A nanobody against the sulfur reduction protein DsrE

An arginine sits on a β-strand of the bacterial sulfur reduction protein DsrE, its positive charge set in a surface shared with acidic side chains, helices and loops. This surface is the site for the nanobody described here. The structures are models, and every effect on binding comes from a calculation on the interface rather than from an experiment.

The target sequence is MSTVLITLREGPYGSEMPFTALKLAGTILAEHPQTAVRLFLVSDAVHCAVDQQTPPEGWPNIGEMLRDVIARGAEVKLCVTCVKARGLTYIPLIPGAGIGSMSDFSDWTVTSDRVISL

The starting nanobody is EVQLVESGGGLVQAGGSLRLSCAASGRTDSIRYMGWFRQAPGKERTFVARITLSVSGTYYADSVKGRFTISRDNAKNTVYLQMNSLKPEDTAIYYCAALVYSKGRPPEMYWGQGTQVTVSS

Here is the predicted structure of the unmutated complex.
Amino acid sequence: MSTVLITLREGPYGSEMPFTALKLAGTILAEHPQTAVRLFLVSDAVHCAVDQQTPPEGWPNIGEMLRDVIARGAEVKLCVTCVKARGLTYIPLIPGAGIGSMSDFSDWTVTSDRVISL
Amino acid sequence: EVQLVESGGGLVQAGGSLRLSCAASGRTDSIRYMGWFRQAPGKERTFVARITLSVSGTYYADSVKGRFTISRDNAKNTVYLQMNSLKPEDTAIYYCAALVYSKGRPPEMYWGQGTQVTVSS
Repeated sequence: MSTVLITLREGPYGSEMPFTALKLAGTILAEHPQTAVRLFLVSDAVHCAVDQQTPPEGWPNIGEMLRDVIARGAEVKLCVTCVKARGLTYIPLIPGAGIGSMSDFSDWTVTSDRVISL
Repeated sequence: EVQLVESGGGLVQAGGSLRLSCAASGRTDSIRYMGWFRQAPGKERTFVARITLSVSGTYYADSVKGRFTISRDNAKNTVYLQMNSLKPEDTAIYYCAALVYSKGRPPEMYWGQGTQVTVSS
């Protein structure tokens, strides 16, 4: 069994990277079911986990993609400092998304077999 | 550590149903998800279904969608696999699996001893 950490730095709808990261996570979960998938969201990427996202019709819904990978077994944490800096401390997050410290990020980085930054 | 005990396997005719159970004990508060894999004779162990305990999210292999349902009890220490419309192709040893989070170490997959399911024509 292997563990993949995907770190995501860019916010939804201003970059393709959140879509790519979530597509990768979902594809790993589907095609490599014994692989553990971790997502650590930093900087503007913490916005990907805000609940109730309603992008324009025809756009991929990044919030729903995140909800889906969590339901399929991905573990998701948001940088606590990044959340606080953006005023998101009390904003509802997608169920299953958690808050992580730099200690959590460090732990995940050194205990994952592969680290991918997007 | 985590121990997993499967039960409910057996012989059933094609078209029939079986319900498998998996009871978890030990460090159950560290379990991220529980699920089922199966291994037919001479083949690799393949994914069947899993349930992510924090959100009760389910995910199924394409070959069992619509026929199998994974669920859990209120205590979150036992998961079930309801297998309906069974086919001879479903014949395999079914293994319960649990993904366990350990701080400071990689996640670990724990396995049960397996329970035989045999589907006769």

Numbering is sequential along each chain and follows no antibody scheme. The arginine is target Arg38. The binder's CDR3 lies near it and target Met1, CDR1 meets target Glu75, and CDR2 covers target Ile70 to Gly73. Each replacement is made in the running best, initially the starting nanobody.

Leu99→Gly, in CDR3, gives a far poorer predicted binder. The leucine rests against target Met1, whereas the glycine variant cannot be placed reliably on the target. Losing a hydrophobic contact and loosening the loop may both contribute.

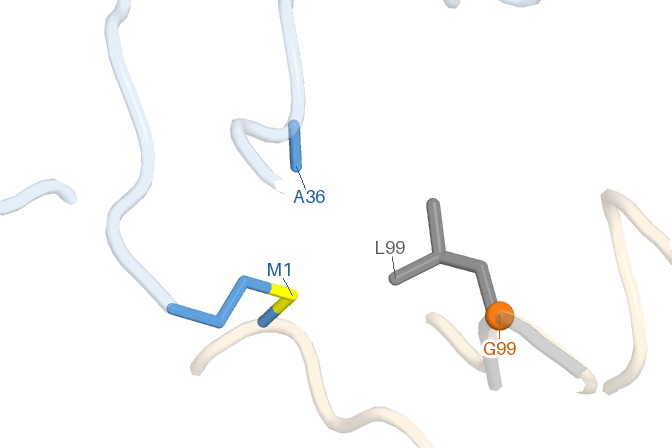
Leu99→Gly overlaid on the earlier pose near target Met1 and Ala36, with the old side chain gray, the new one orange and target residues blue. Dashes in these pictures mark polar contacts in a single prediction; the text goes by what most predictions agree on, which may be fewer bonds.

With Glu108→Tyr, also in CDR3, the nanobody is a poorer predicted binder. Both side chains only graze target Met1, so the contacts leave the decline unexplained.

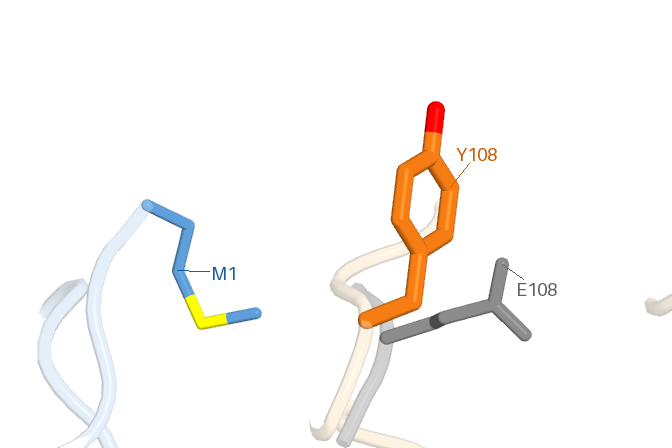
Glu108→Tyr beside target Met1.

The CDR3 variant Tyr101→Glu is a far better predicted binder and becomes the running best. Tyrosine hardly reaches target Arg38 and Glu75, but glutamate forms a salt bridge with Arg38, and this charge pairing probably drives the gain. Binder Arg32 also acquires hydrogen bonds to the backbone of target Val37 and Gly73, although it comes close to the like charge of Arg38.

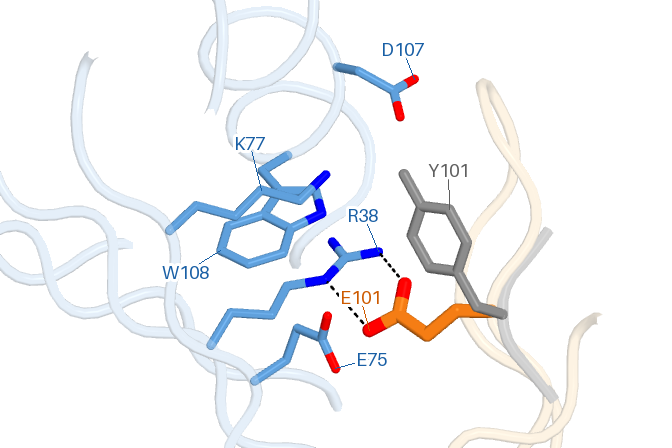
Tyr101→Glu with target Arg38, Glu75 and their neighbors.

Tyr33→Arg, in CDR1, makes a better predicted binder and is carried forward. The ring's contact with target Gly73 gives way to hydrogen bonds with the backbone of target Pro33 and Thr35. A long hydrogen-bond donor seems well suited to this loop's carbonyls. Meanwhile, binder Arg32 loses its new backbone bonds and its closeness to target Arg38.

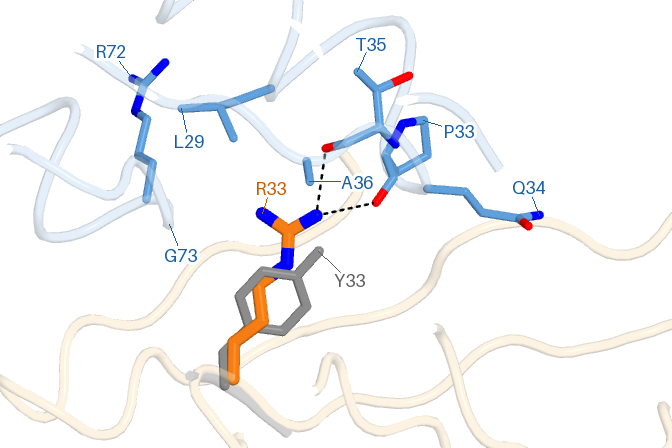
Tyr33→Arg with target Pro33, Thr35 and Gly73.

Lys103→Glu, in CDR3, yields a far poorer predicted binder. The lysine forms a salt bridge with target Asp104; with the charge reversed, no dependable binding arrangement emerges. Repulsion from target Asp104 and nearby Asp107 is a plausible cause.

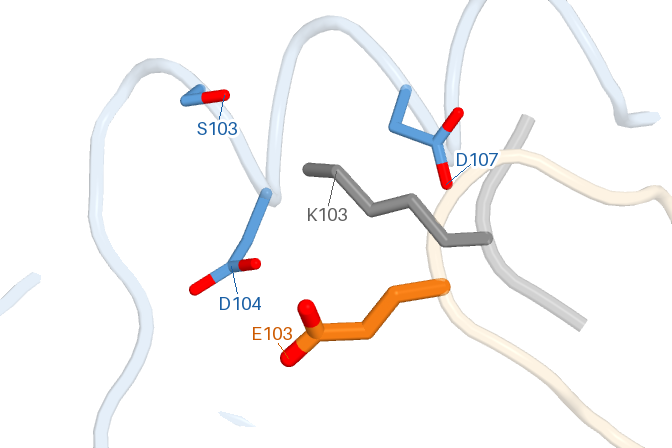
Lys103→Glu overlaid on the earlier pose near target Ser103, Asp104 and Asp107.

In CDR2, Tyr59→Glu produces a poorer predicted binder. Tyrosine lies against target Ala30 and Arg72. Glutamate stays against Arg72 and forms a salt bridge with it, but loses Ala30. The ring's broad surface appears to be worth more here than a charge pair.

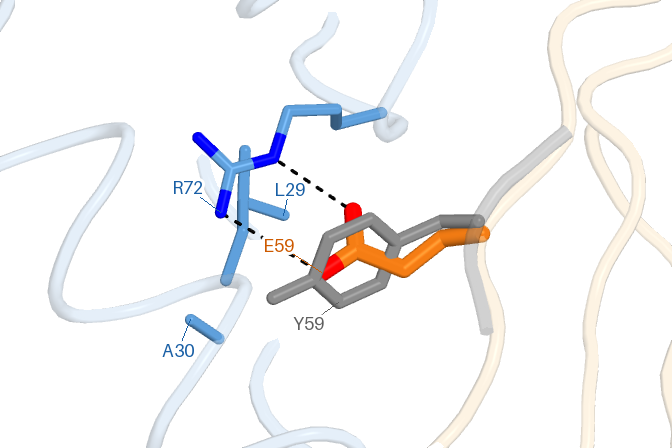
Tyr59→Glu with target Leu29, Ala30 and Arg72.

The CDR1 variant Arg32→Lys is a comparable predicted binder, and the running best stands. Lysine keeps the contact with target Glu75 but lacks the salt bridge that arginine makes at this stage, suggesting that the bridge adds little.

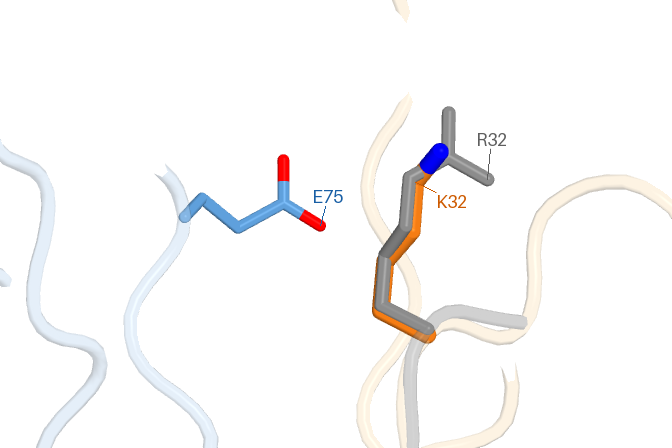
Arg32→Lys beside target Glu75.

Thr52→Val, in CDR2, gives a better predicted binder, which becomes the running best. Threonine touches target Gly73 and hydrogen-bonds to the backbone there and at Ala71. Valine, similar in shape but nonpolar, fits against target Ala71, Arg72 and Gly73. The wider packing apparently outweighs both the lost hydrogen bonds and the loss of the salt bridge between binder Lys103 and target Asp104.

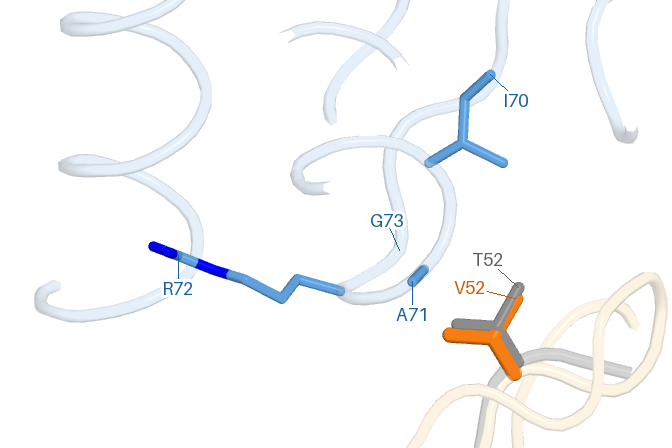
Thr52→Val against target Ile70 to Gly73.

After Met109→Phe in CDR3, the nanobody is about as good a predicted binder as before, and methionine stays. Either hydrophobic side chain contacts target Met1 and Gln34, and the ring finds no new partner.

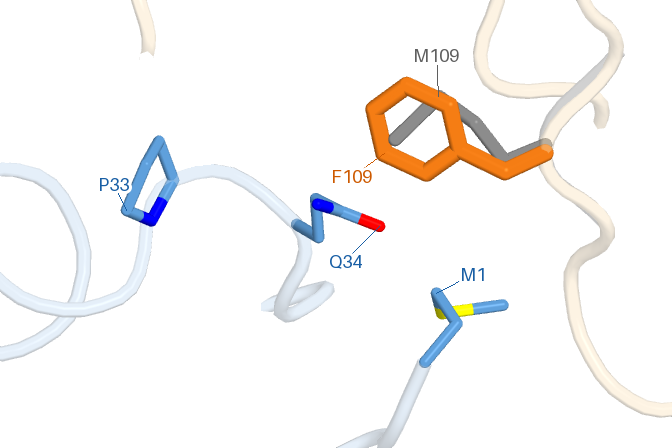
Met109→Phe with target Met1, Pro33 and Gln34.

Arg33→His, in CDR1, leaves a far poorer predicted binder. Histidine merely brushes target Gly73 and seems too short to preserve the backbone bonds to target Pro33 and Thr35. Among other shifts, binder Arg50 loses its bond to the backbone of target Leu29, and new polar contacts from binder Lys103 do not compensate.

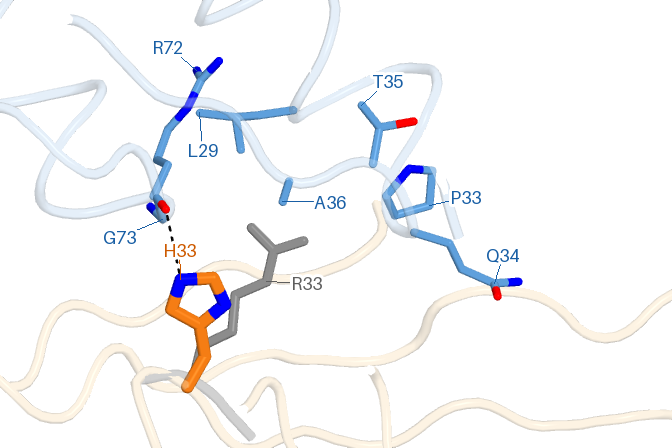
Arg33→His with target Leu29, Pro33, Thr35 and Gly73.

The CDR3 replacement Gly104→His gives a roughly equivalent predicted binder and is not kept. Glycine scarcely meets target Asp107 and Thr111, while histidine hydrogen-bonds to Asp107 through both backbone and side chain. These bonds may do little more than replace bonds to water.

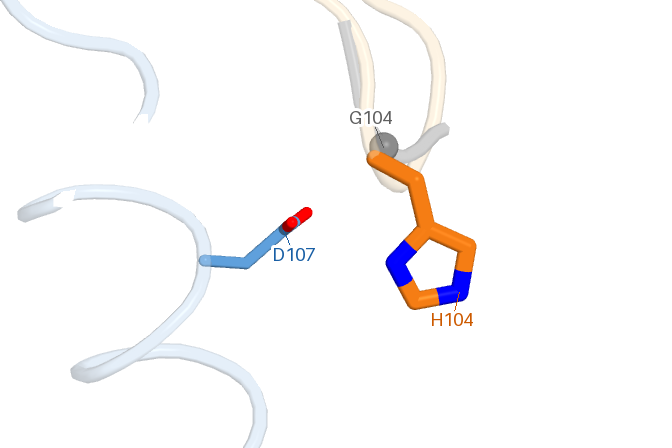
Gly104→His beside target Asp107.

Pro106→His, in the same loop, makes neither a clearly better nor a clearly poorer predicted binder, so proline remains. Histidine retains the contact with target Thr111 and adds a hydrogen bond to target Asp113, without evident benefit.

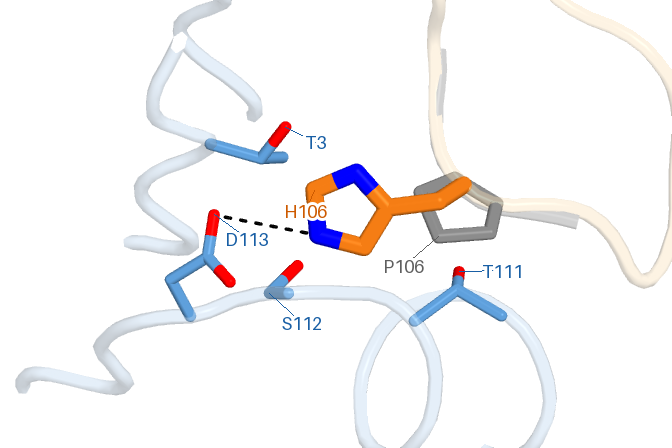
Pro106→His with target Thr111 and Asp113.

With Gly57→Leu in CDR2, the nanobody is a far poorer predicted binder. Leucine presses against target Ala71, which glycine hardly reaches. However, binder Arg33 shifts from target Pro33 and Thr35 to Gly73, and binder Arg50 loses its bond to target Leu29. The added bulk probably disturbs how the nanobody sits.

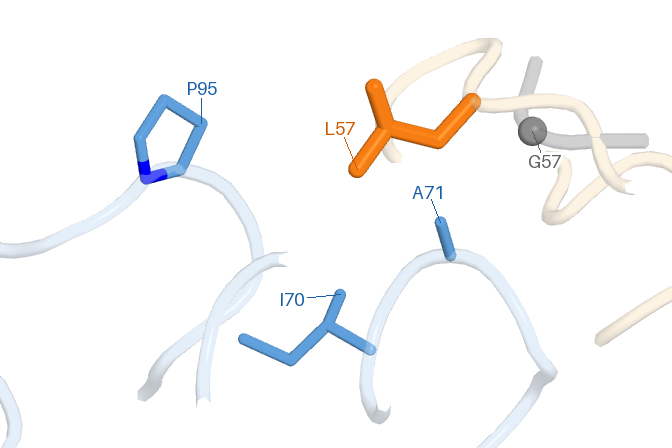
Gly57→Leu with target Ile70, Ala71 and Pro95.

Tyr59→Trp yields a similar predicted binder and is not carried forward. Like tyrosine, tryptophan spans target Ala30 and Arg72, consistent with a preference for an aromatic face at this CDR2 position. The salt bridge from binder Lys103 to target Asp104 returns, with no net gain.

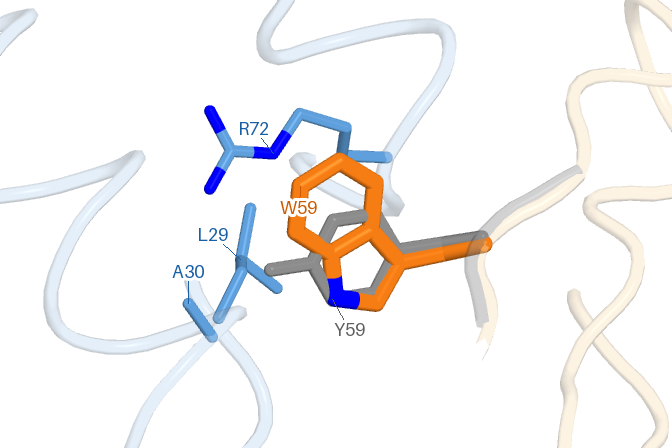
Tyr59→Trp with target Leu29, Ala30 and Arg72.

The CDR3 variant Pro107→Tyr is a far poorer predicted binder. Proline nestles against target Thr3, Ala36 and Arg38. Tyrosine gives up Thr3 and reaches target Glu75, forming a hydrogen bond, but the salt bridge between binder Glu101 and target Arg38 breaks. Binder Val55 and Pro106 also lose target Pro95 and Thr111, respectively. The larger ring likely crowds the site.

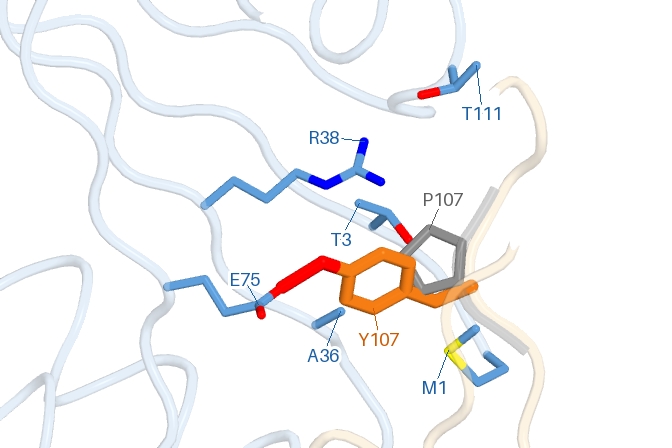
Pro107→Tyr with target Thr3, Ala36, Arg38 and Glu75.

Arg105→Gln, in CDR3, leaves much the same predicted binder, and arginine is retained. Both residues only skim target Arg38 and Thr111. Binder Lys103 gains salt bridges to target Asp104 and Asp107, again without a clear advantage.

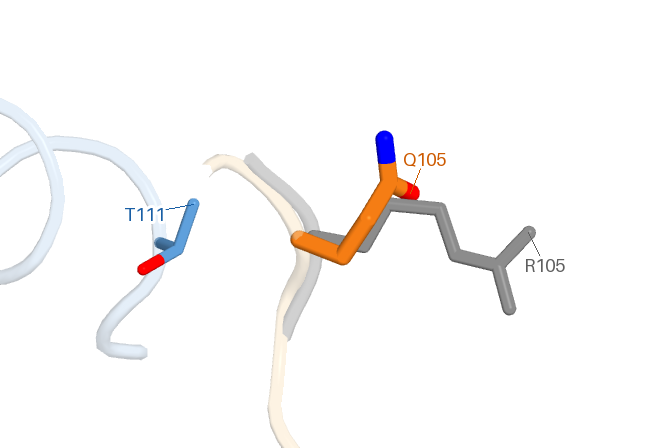
Arg105→Gln beside target Thr111.

Arg33→Asn, in CDR1, produces a far poorer predicted binder. Asparagine makes only glancing contact with target Gly73, and the backbone bonds to target Pro33 and Thr35 disappear. Other losses include the bond from binder Arg50 to target Leu29. As with histidine, polarity without reach seems insufficient.

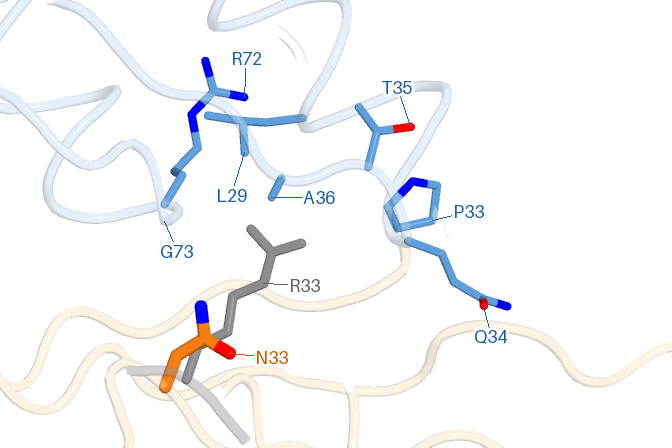
Arg33→Asn with target Leu29, Pro33, Thr35 and Gly73.

The best design overall combines Tyr101→Glu, Tyr33→Arg and Thr52→Val, and is a far better predicted binder than the starting nanobody, with a confidently modelled interface.

Its sequence is EVQLVESGGGLVQAGGSLRLSCAASGRTDSIRRMGWFRQAPGKERTFVARIVLSVSGTYYADSVKGRFTISRDNAKNTVYLQMNSLKPEDTAIYYCAALVESKGRPPEMYWGQGTQVTVSS

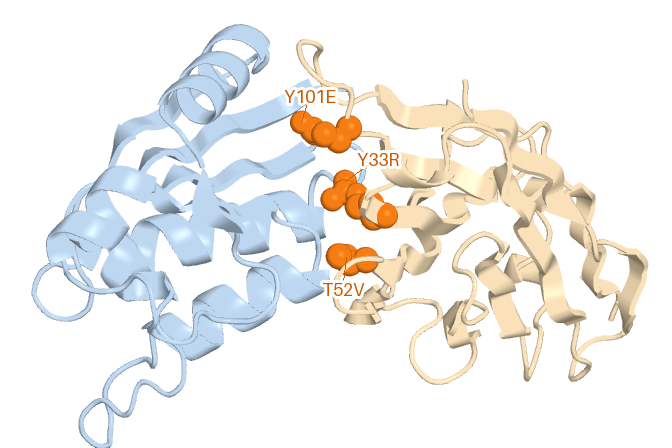
The final complex, with the target pale blue, the binder pale orange and binder Arg33, Val52 and Glu101 as orange spheres.

For this target, the predictions favor an acidic side chain at binder position 101 to pair with target Arg38, a long donor at position 33 to reach the backbone of target Pro33 and Thr35, and a compact nonpolar residue at position 52 against target Ala71 to Gly73. They also favor keeping the binder's Leu99 against target Met1, its Pro107 against the target's strands and an aromatic ring at its position 59. Binder Arg50 and the framework's Phe37, Phe47 and Trp111 supply further contacts, though no variant tests them directly.

The predictions argue against bulky replacements of binder Gly57 or Pro107, shorter polar side chains at position 33, a negative charge at 59 or 103, and tyrosine at 108. Extra hydrogen bonds or salt bridges to the target's Asp104, Asp107 and Asp113 bring little computed benefit, and a new contact appears to be a bad trade when it displaces the bonds made by binder Arg33 or Glu101.